User: The target is a sigma factor-like helix-turn-helix DNA-binding protein from Flavobacteriaceae, and the binder is an antibody Fv.
Target: MKTYSYDVPQDIFIRYQKAFEQVLDARHYEILRLRVEDGLGFSEIAKLYGLSTEYIRQCAELTFETLEQTGYVGKRVISK
Starting design, heavy then light: VH: EVQLVESGGGLVQPKGSLKLSCAASGFTFSDYEMNWVRQAPGKGLEWVARIFTKKLNYVTYYADSVKDRFTISRDDSQSMLYLQMNNLKTEDTAMYYCVRYDGSYWGQGTSVTVSS VL: DIQMTQSPASLSASVGETVTITCRASGNIGSFLAWFQQKQGKSPQLLVYNAGYLEDGVPSRFSGSGSGTQYSLKINSLQPEDFGSYYCQHYKGLIRTFGGGTKLEIK

Predicted starting complex, target first:
Amino acid sequence: MKTYSYDVPQDIFIRYQKAFEQVLDARHYEILRLRVEDGLGFSEIAKLYGLSTEYIRQCAELTFETLEQTGYVGKRVISK
Amino acid sequence: EVQLVESGGGLVQPKGSLKLSCAASGFTFSDYEMNWVRQAPGKGLEWVARIFTKKLNYVTYYADSVKDRFTISRDDSQSMLYLQMNNLKTEDTAMYYCVRYDGSYWGQGTSVTVSS
Amino acid sequence: DIQMTQSPASLSASVGETVTITCRASGNIGSFLAWFQQKQGKSPQLLVYNAGYLEDGVPSRFSGSGSGTQYSLKINSLQPEDFGSYYCQHYKGLIRTFGGGTKLEIK
């Protein structure tokens, strides 16, 4: 069973950061920024907001799916 | 032009207190996480503290060496960053820099000397 | 806590030479690494972020590389103005840690 990375590559974020800020929900953009610029995990971000880790993970997945649909990113296999 | 200007340094005795200030201009201060970094005379750089933005509830983190003695804070309406330093030790002697989180802008530093 | 080991602690080189400074992290920092230059009596300046991206205005003779736990700053064709101290910094997660620094002296 394959699993996929929903991480946005750092080089893609740097290149398109302004576009992402314009097209993403403000909270979803901030979560993306924290992961890419600070290297925070979902549980660390959840603690900053006072929200559940699962909620933050779902926000990140939705962000990735949005950016994938517009051609900025593609899924990457994490494990076999 | 972006500017960060530190002030409030000086000579203080051990176990004393001092409050440093950093005045920010040339950017939207409230949008940026901020850091304090210090450098002891003739030594390397040491990260001291960070503070997040209002959107992230102004959460703070500290180096172990200053935890429970130093408090970072900010006033977004005045574009000011602060460092309250309590129970000072001789090893806190350093130049203290105000730094924007991305590391692109540093102030000139303010000197703190803790000596009996 | 991730510790940063920077080497060498000091380095002497001639104008025109190529030098490399390295940083090793005690755990994977995922390319969340910056390089700073500090000239005598001045505040540090950012050279490289995200391990390999040059800050605007930094000469192209500087380059960063590495991943995981090992990172390098390379200075090609060393110039007199490159004299000073160099620091790596990891910024993965909630805290930051600087390397011990490298003092670069020009012969």
All structures and binding effects here are computed by scoring modelled interfaces; none is measured. Residues are numbered sequentially along each chain. Step 1 combines K55M and L56Q in heavy CDR-H2 with Y91H in light CDR-L3. What's the verdict?

Reply: Favourable: binding is predicted to improve, so all three changes enter the baseline. Heavy Lys55 made little contact with target Tyr49, while Met55 lies against Ala26, Glu30 and Tyr49. Heavy Gln56 gives up Leu56's contact with Leu34 but gains a hydrogen bond to Tyr49. Light His91 swaps contact with Glu37 for a hydrogen bond to its backbone. Met's uncharged, flexible chain probably suits that mixed surface, though the three effects can't be separated.

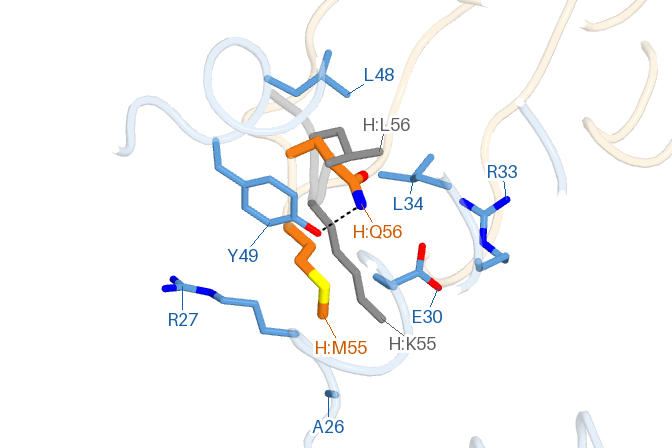
Heavy K55M and L56Q near target Ala26, Glu30, Leu48 and Tyr49, with old side chains gray, new ones orange and target residues blue. Throughout, dashed lines are the polar contacts of just the one model drawn; only those that persist from model to model count as bonds in the text.

User: Step 2 puts R50K and F52D in heavy CDR-H2 and F32Y in light CDR-L1. How would that alter engagement?

Reply: It is predicted to weaken engagement severely, so the baseline stays. There, heavy Arg50 forms a salt bridge with target Asp38, heavy Phe52 covers Leu48, and light Phe32 touches Val36, Glu37, Asp38 and Gly39. The model finds no reliable placement for the variant, so its contacts can't be read. One likely problem is F52D, which sets a charged group where an aromatic ring met a leucine.

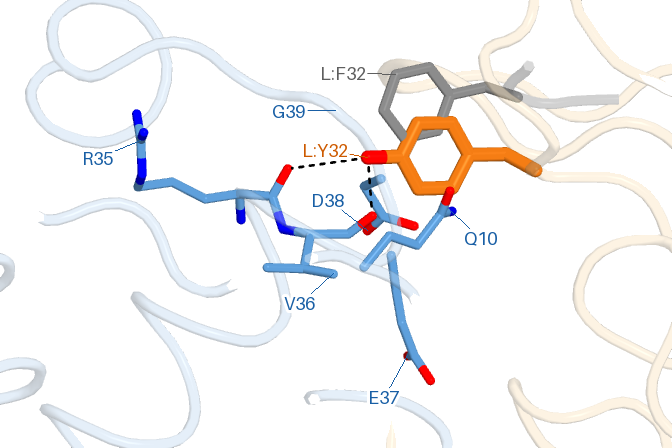
Light F32Y beside target Val36, Glu37, Asp38 and Gly39.

User: Step 3 pairs Y101K in heavy CDR-H3 with F32L in light CDR-L1. Would swapping the baseline for this variant improve the design?

Reply: Yes, a predicted improvement, and both changes are carried forward. Heavy Tyr101 contacted target Arg33 and hydrogen-bonded to Glu37. Lys101 makes a salt bridge with Glu37, despite sitting near the like-charged Arg33. Light Leu32 keeps Phe32's contacts with Glu37 and Asp38 but drops Val36 and Gly39. The new charge pairing may help; the step doesn't show which change matters.

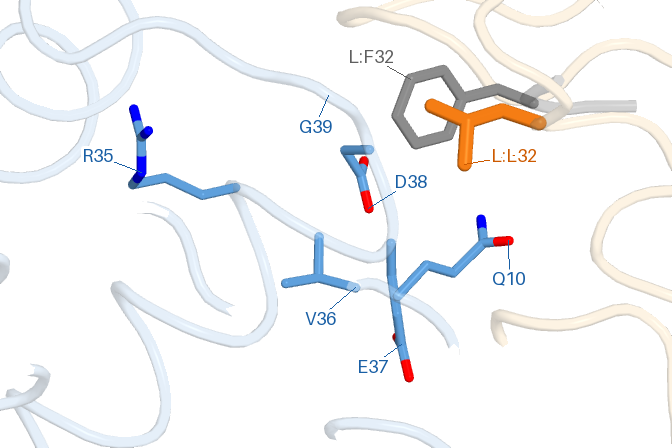
Light F32L beside target Val36, Glu37, Asp38 and Gly39.

User: Step 4 combines M55V in heavy CDR-H2 with L32F in CDR-L1 and K92R in CDR-L3 of the light chain. Enhancing, neutral or detrimental?

Reply: Detrimental, by prediction; the baseline holds. Heavy Val55 keeps Met55's contact with target Tyr49 but loses Ala26 and Glu30. Light Phe32 regains Val36 and Gly39, and light Arg92, like Lys92, only grazes Asp38 and Gly39. Val's shorter side chain may explain the loss, since light residue 32 actually gains contact.

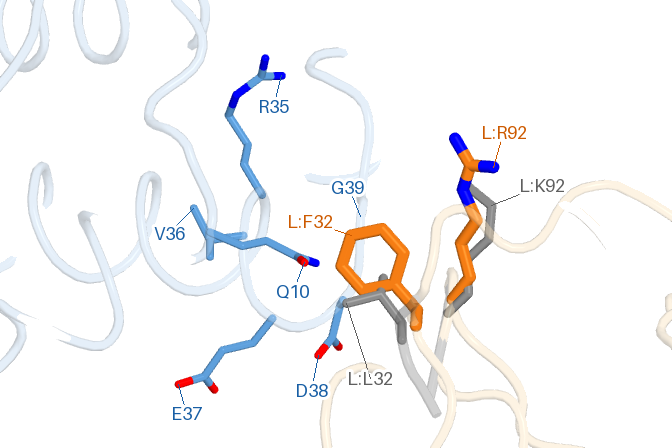
Light L32F and K92R near target Val36, Glu37, Asp38 and Gly39.

User: Step 5 makes F52S and Q56R, both in heavy CDR-H2. Would binding suffer?

Reply: Yes, it is predicted to suffer badly, and neither change is kept. In the baseline, heavy Phe52 rests on target Leu48, while heavy Gln56 touches Leu48 and Tyr49 and hydrogen-bonds to Glu30 and Tyr49. The variant has no trustworthy modelled position. Small, polar Ser probably covers Leu48 poorly, but Q56R could contribute too.

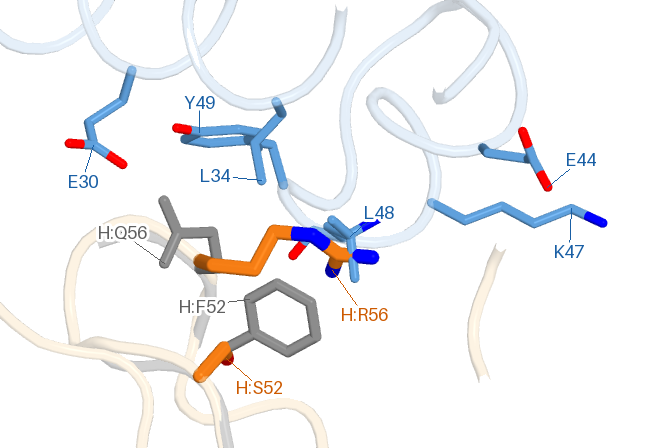
Heavy F52S and Q56R, laid onto the earlier design's pose, near target Glu30, Leu48 and Tyr49.

User: Step 6 tries F52W in heavy CDR-H2 with L32E in light CDR-L1. What's the verdict?

Reply: Unfavourable, with much weaker predicted binding; the baseline is unchanged. Heavy Phe52 sits on target Leu48, and light Leu32 lies against Glu37 and Asp38. Again the model can't place the variant dependably. Light Glu32 would bring negative charge towards two acidic residues, a plausible source of repulsion, though the bulkier Trp52 may share the blame.

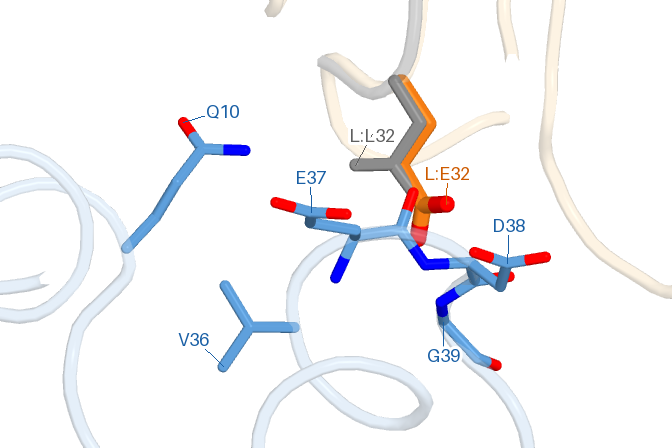
Light L32E, laid onto the earlier design's pose, near target Glu37 and Asp38.

User: Step 7 pairs E33D in heavy CDR-H1 with L32R in light CDR-L1. How would engagement change?

Reply: Predicted engagement stays about the same, so the baseline is retained. Heavy Glu33 has a salt bridge with target Arg33 but lies near like-charged Asp38; the shorter Asp33 holds no steady contact. Light Arg32 keeps Glu37 and Asp38, adds Gly39 and hydrogen-bonds to the backbone of Val36. Gains on the light side may offset the lost salt bridge.

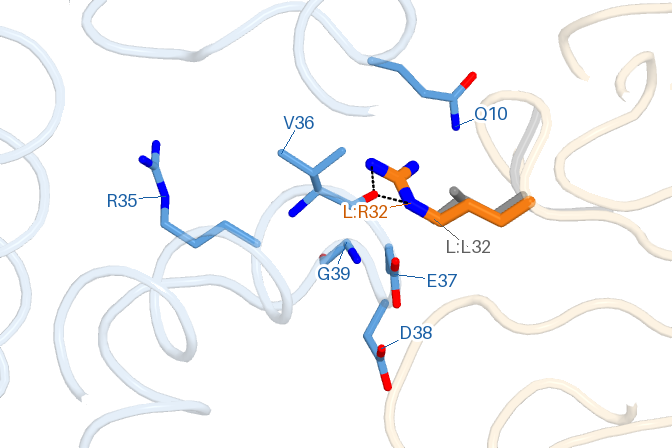
Light L32R near target Val36, Glu37, Asp38 and Gly39.

User: Step 8 joins K101H in heavy CDR-H3 to Y53N in light CDR-L2. Would this variant be an improvement on the baseline?

Reply: No, a predicted setback, so neither change is adopted. Heavy Lys101's salt bridge with target Glu37 disappears, and His101 only brushes Arg33 and Asp38. Light Tyr53 lay against Ile14, which Asn53 hardly reaches. Both sites lose contact, and a small polar Asn is probably a poorer partner for Ile14 than an aromatic ring.

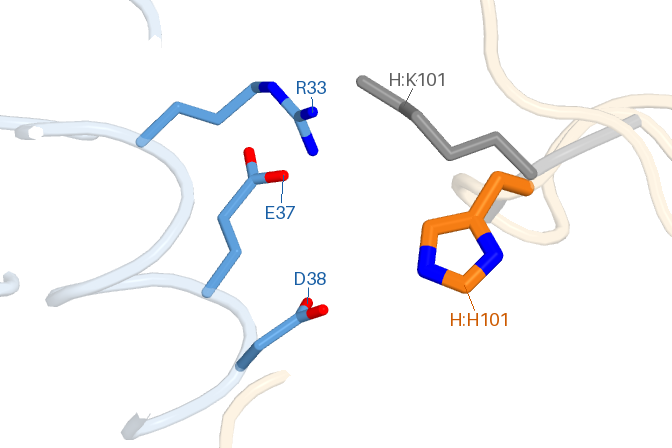
Heavy K101H near target Arg33, Glu37 and Asp38.

User: Step 9 has K101W in heavy CDR-H3, plus L32T in CDR-L1 and G93Y in CDR-L3 of the light chain. How would you classify it?

Reply: Strongly detrimental, by prediction, and the baseline stands. It has heavy Lys101 paired with target Glu37, light Leu32 against Glu37 and Asp38, and light Gly93 in a backbone-to-backbone hydrogen bond with Asp38. No credible arrangement emerges for the variant. Tyr93's bulk may disturb that close backbone pairing, but three changes came together.

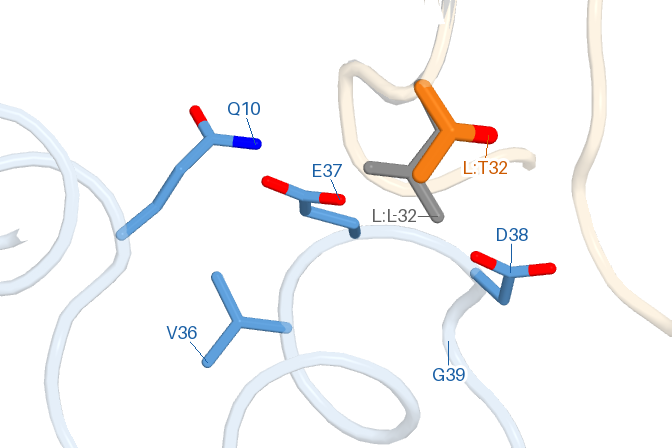
Light L32T, laid onto the earlier design's pose, near target Glu37 and Asp38.

User: Step 10 combines K101R in heavy CDR-H3 with L32Y in light CDR-L1. Would binding suffer?

Reply: No, it is predicted to hold roughly steady; the baseline is kept. Heavy Arg101 loses the salt bridge with target Glu37 and lies against like-charged Arg33. Light Tyr32 retains Glu37 and Asp38, adds Gly39 and hydrogen-bonds to the backbone of Val36. The polar, aromatic Tyr may compensate for the poorer charge pairing.

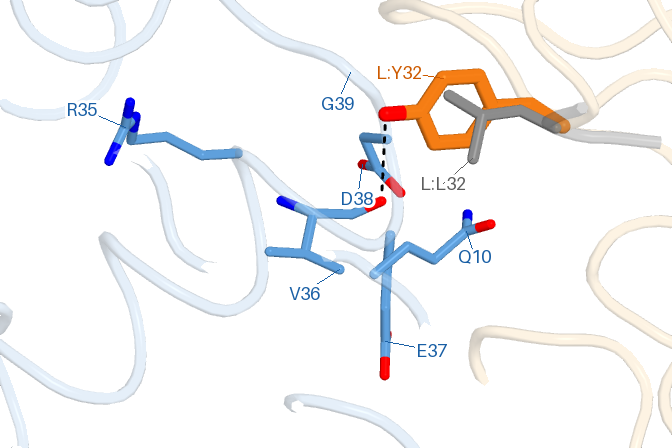
Light L32Y near target Val36, Glu37, Asp38 and Gly39.

User: Step 11 makes R50S in CDR-H2 and K101R in CDR-H3, both heavy. What's the verdict?

Reply: Unfavourable, with weaker predicted binding, so both are dropped. Heavy Arg50's salt bridge with target Asp38 vanishes, and Ser50 makes no lasting contact. Heavy Arg101 picks up a salt bridge with Asp38 but gives up Lys101's with Glu37. Ser has no charge to offer Asp38, and the new Arg101 pairing apparently doesn't make up for that.

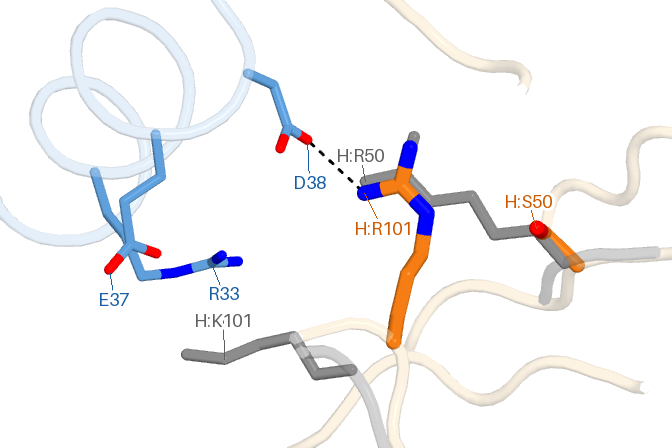
Heavy R50S and K101R near target Arg33, Glu37 and Asp38.

User: Step 12 places S31R in CDR-L1 and G93I in CDR-L3 of the light chain. How would that affect engagement?

Reply: It is predicted to weaken engagement sharply; the baseline survives. Light Ser31 scarcely meets target Gln10, whereas light Gly93 shares a backbone-to-backbone hydrogen bond with Asp38. The modelled variant is too uncertain to interpret. Ile's branched bulk could interfere where Gly fits, though S31R isn't ruled out.

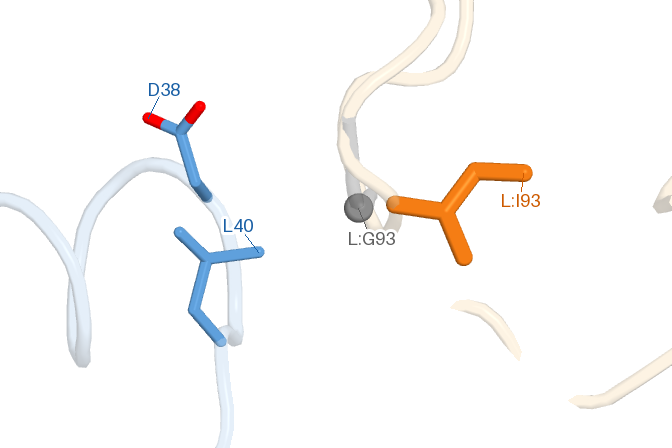
Light G93I, laid onto the earlier design's pose, near target Asp38 and Leu40.

User: Step 13 has F52M and N57S in heavy CDR-H2 with N50D in light CDR-L2. Is the variant better than the baseline?

Reply: No, a predicted setback, and none of the three is kept. Heavy Met52 only skims target Leu34 and Leu48, where Phe52 sat firmly on Leu48. Heavy Ser57 loses Asn57's hydrogen bonds to the backbone of Leu48 and Tyr49, and heavy Tyr61 also leaves Leu48. Light Asp50 keeps Asn50's contacts with Gln10 and Ile14. The damage therefore probably lies on the heavy side, where Ser may be too short to replace Asn.

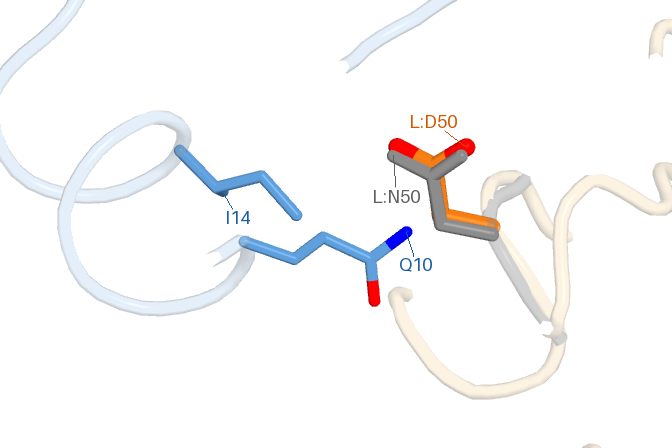
Light N50D near target Gln10 and Ile14.

User: Step 14 pairs Q56H in CDR-H2 with K101T in CDR-H3, both heavy. Enhancing, neutral or detrimental?

Reply: Detrimental, by prediction; the baseline remains. Heavy His56 keeps a hydrogen bond to target Tyr49 and touches Glu30 and Leu34, but loses Gln56's hydrogen bond to Glu30 and its contact with Leu48. Heavy Thr101 has no steady partner, so the salt bridge with Glu37 is gone. Thr's short, uncharged side chain is one likely reason.

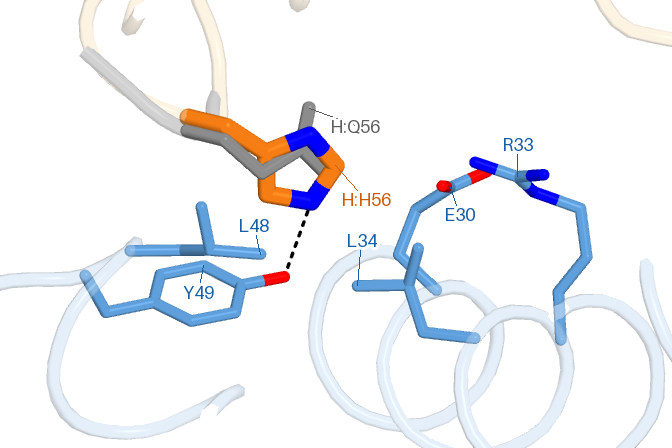
Heavy Q56H near target Glu30, Leu34, Leu48 and Tyr49.

User: Step 15 makes K101Y and S104R, both in heavy CDR-H3. Would binding suffer?

Reply: No, binding is actually predicted to improve, and both changes join the baseline. Heavy Tyr101 lies against target Arg33, replacing Lys101's salt bridge with Glu37 and its like-charge proximity to Arg33. Heavy residue 104 has no steady contact before or after, while heavy Met55 gains Arg27. Relief from that repulsion may help. Yet step 3 improved with the reverse change, Y101K, so neither residue is clearly superior.

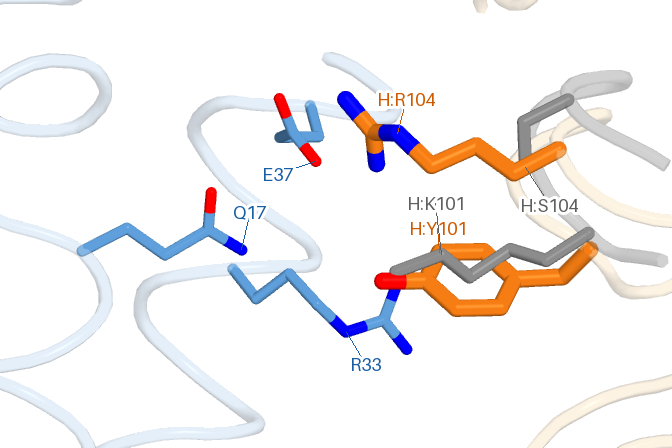
Heavy K101Y and S104R near target Gln17, Arg33 and Glu37.

User: Step 16 combines G93V and L94F in light CDR-L3. What's the verdict?

Reply: Unfavourable, with far weaker predicted binding, so the baseline stays. Light Val93 loses Gly93's backbone pairing with target Asp38. Light Phe94 keeps Leu40, and gains contact with Asp38 and a hydrogen bond to it through its own backbone. But the whole pose shifts: heavy Met55 leaves Ala26 and Glu30, while heavy Arg50 and Arg104 approach like-charged Arg33 and Lys18. Val's added bulk may drive the shift, though L94F came with it.

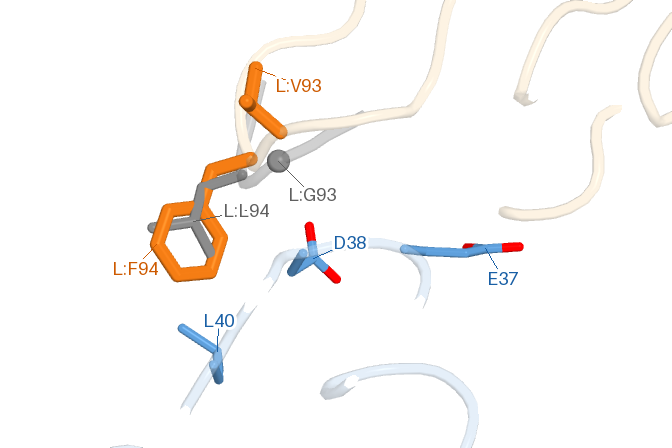
Light G93V and L94F near target Glu37, Asp38 and Leu40, with the old binder laid onto the new pose.

User: Which design comes out best, and what does this target want from a binder?

Reply: The best is the baseline from step 15, predicted to bind far better than the start. It carries heavy K55M, L56Q and S104R and light F32L and Y91H; heavy residue 101 is Tyr again.
Final design, heavy then light: VH: EVQLVESGGGLVQPKGSLKLSCAASGFTFSDYEMNWVRQAPGKGLEWVARIFTKMQNYVTYYADSVKDRFTISRDDSQSMLYLQMNNLKTEDTAMYYCVRYDGRYWGQGTSVTVSS VL: DIQMTQSPASLSASVGETVTITCRASGNIGSLLAWFQQKQGKSPQLLVYNAGYLEDGVPSRFSGSGSGTQYSLKINSLQPEDFGSYYCQHHKGLIRTFGGGTKLEIK

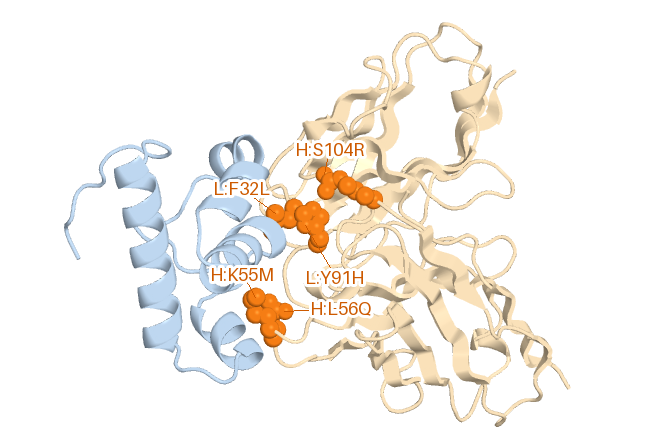
The whole final complex, with the target pale blue, the binder pale orange and side chains that differ from the start shown as orange spheres.

The predictions favor positive charge facing target Asp38: heavy Arg50 and light Arg96 both pair with it, and both steps that replaced Arg50 lost ground. Around Leu48 and Tyr49, they favor an aromatic Phe at heavy 52, since Asp, Ser, Trp and Met all appeared in losing steps, along with long, flexible Met at 55, Gln at 56 and Asn at 57. Light 93 is best left as Gly: Tyr, Ile and Val each came with a large predicted loss. Light Tyr53 gives Ile14 an apolar partner.

Two positions look more tolerant. Light 32 accepts Leu, and Arg or Tyr in steps that broke even, but Glu there risks repulsion from Glu37 and Asp38. Heavy 101 works as Tyr or Lys, while His, Thr and Trp appeared only in losing steps. Because every step mixed changes, these are leanings, not isolated effects.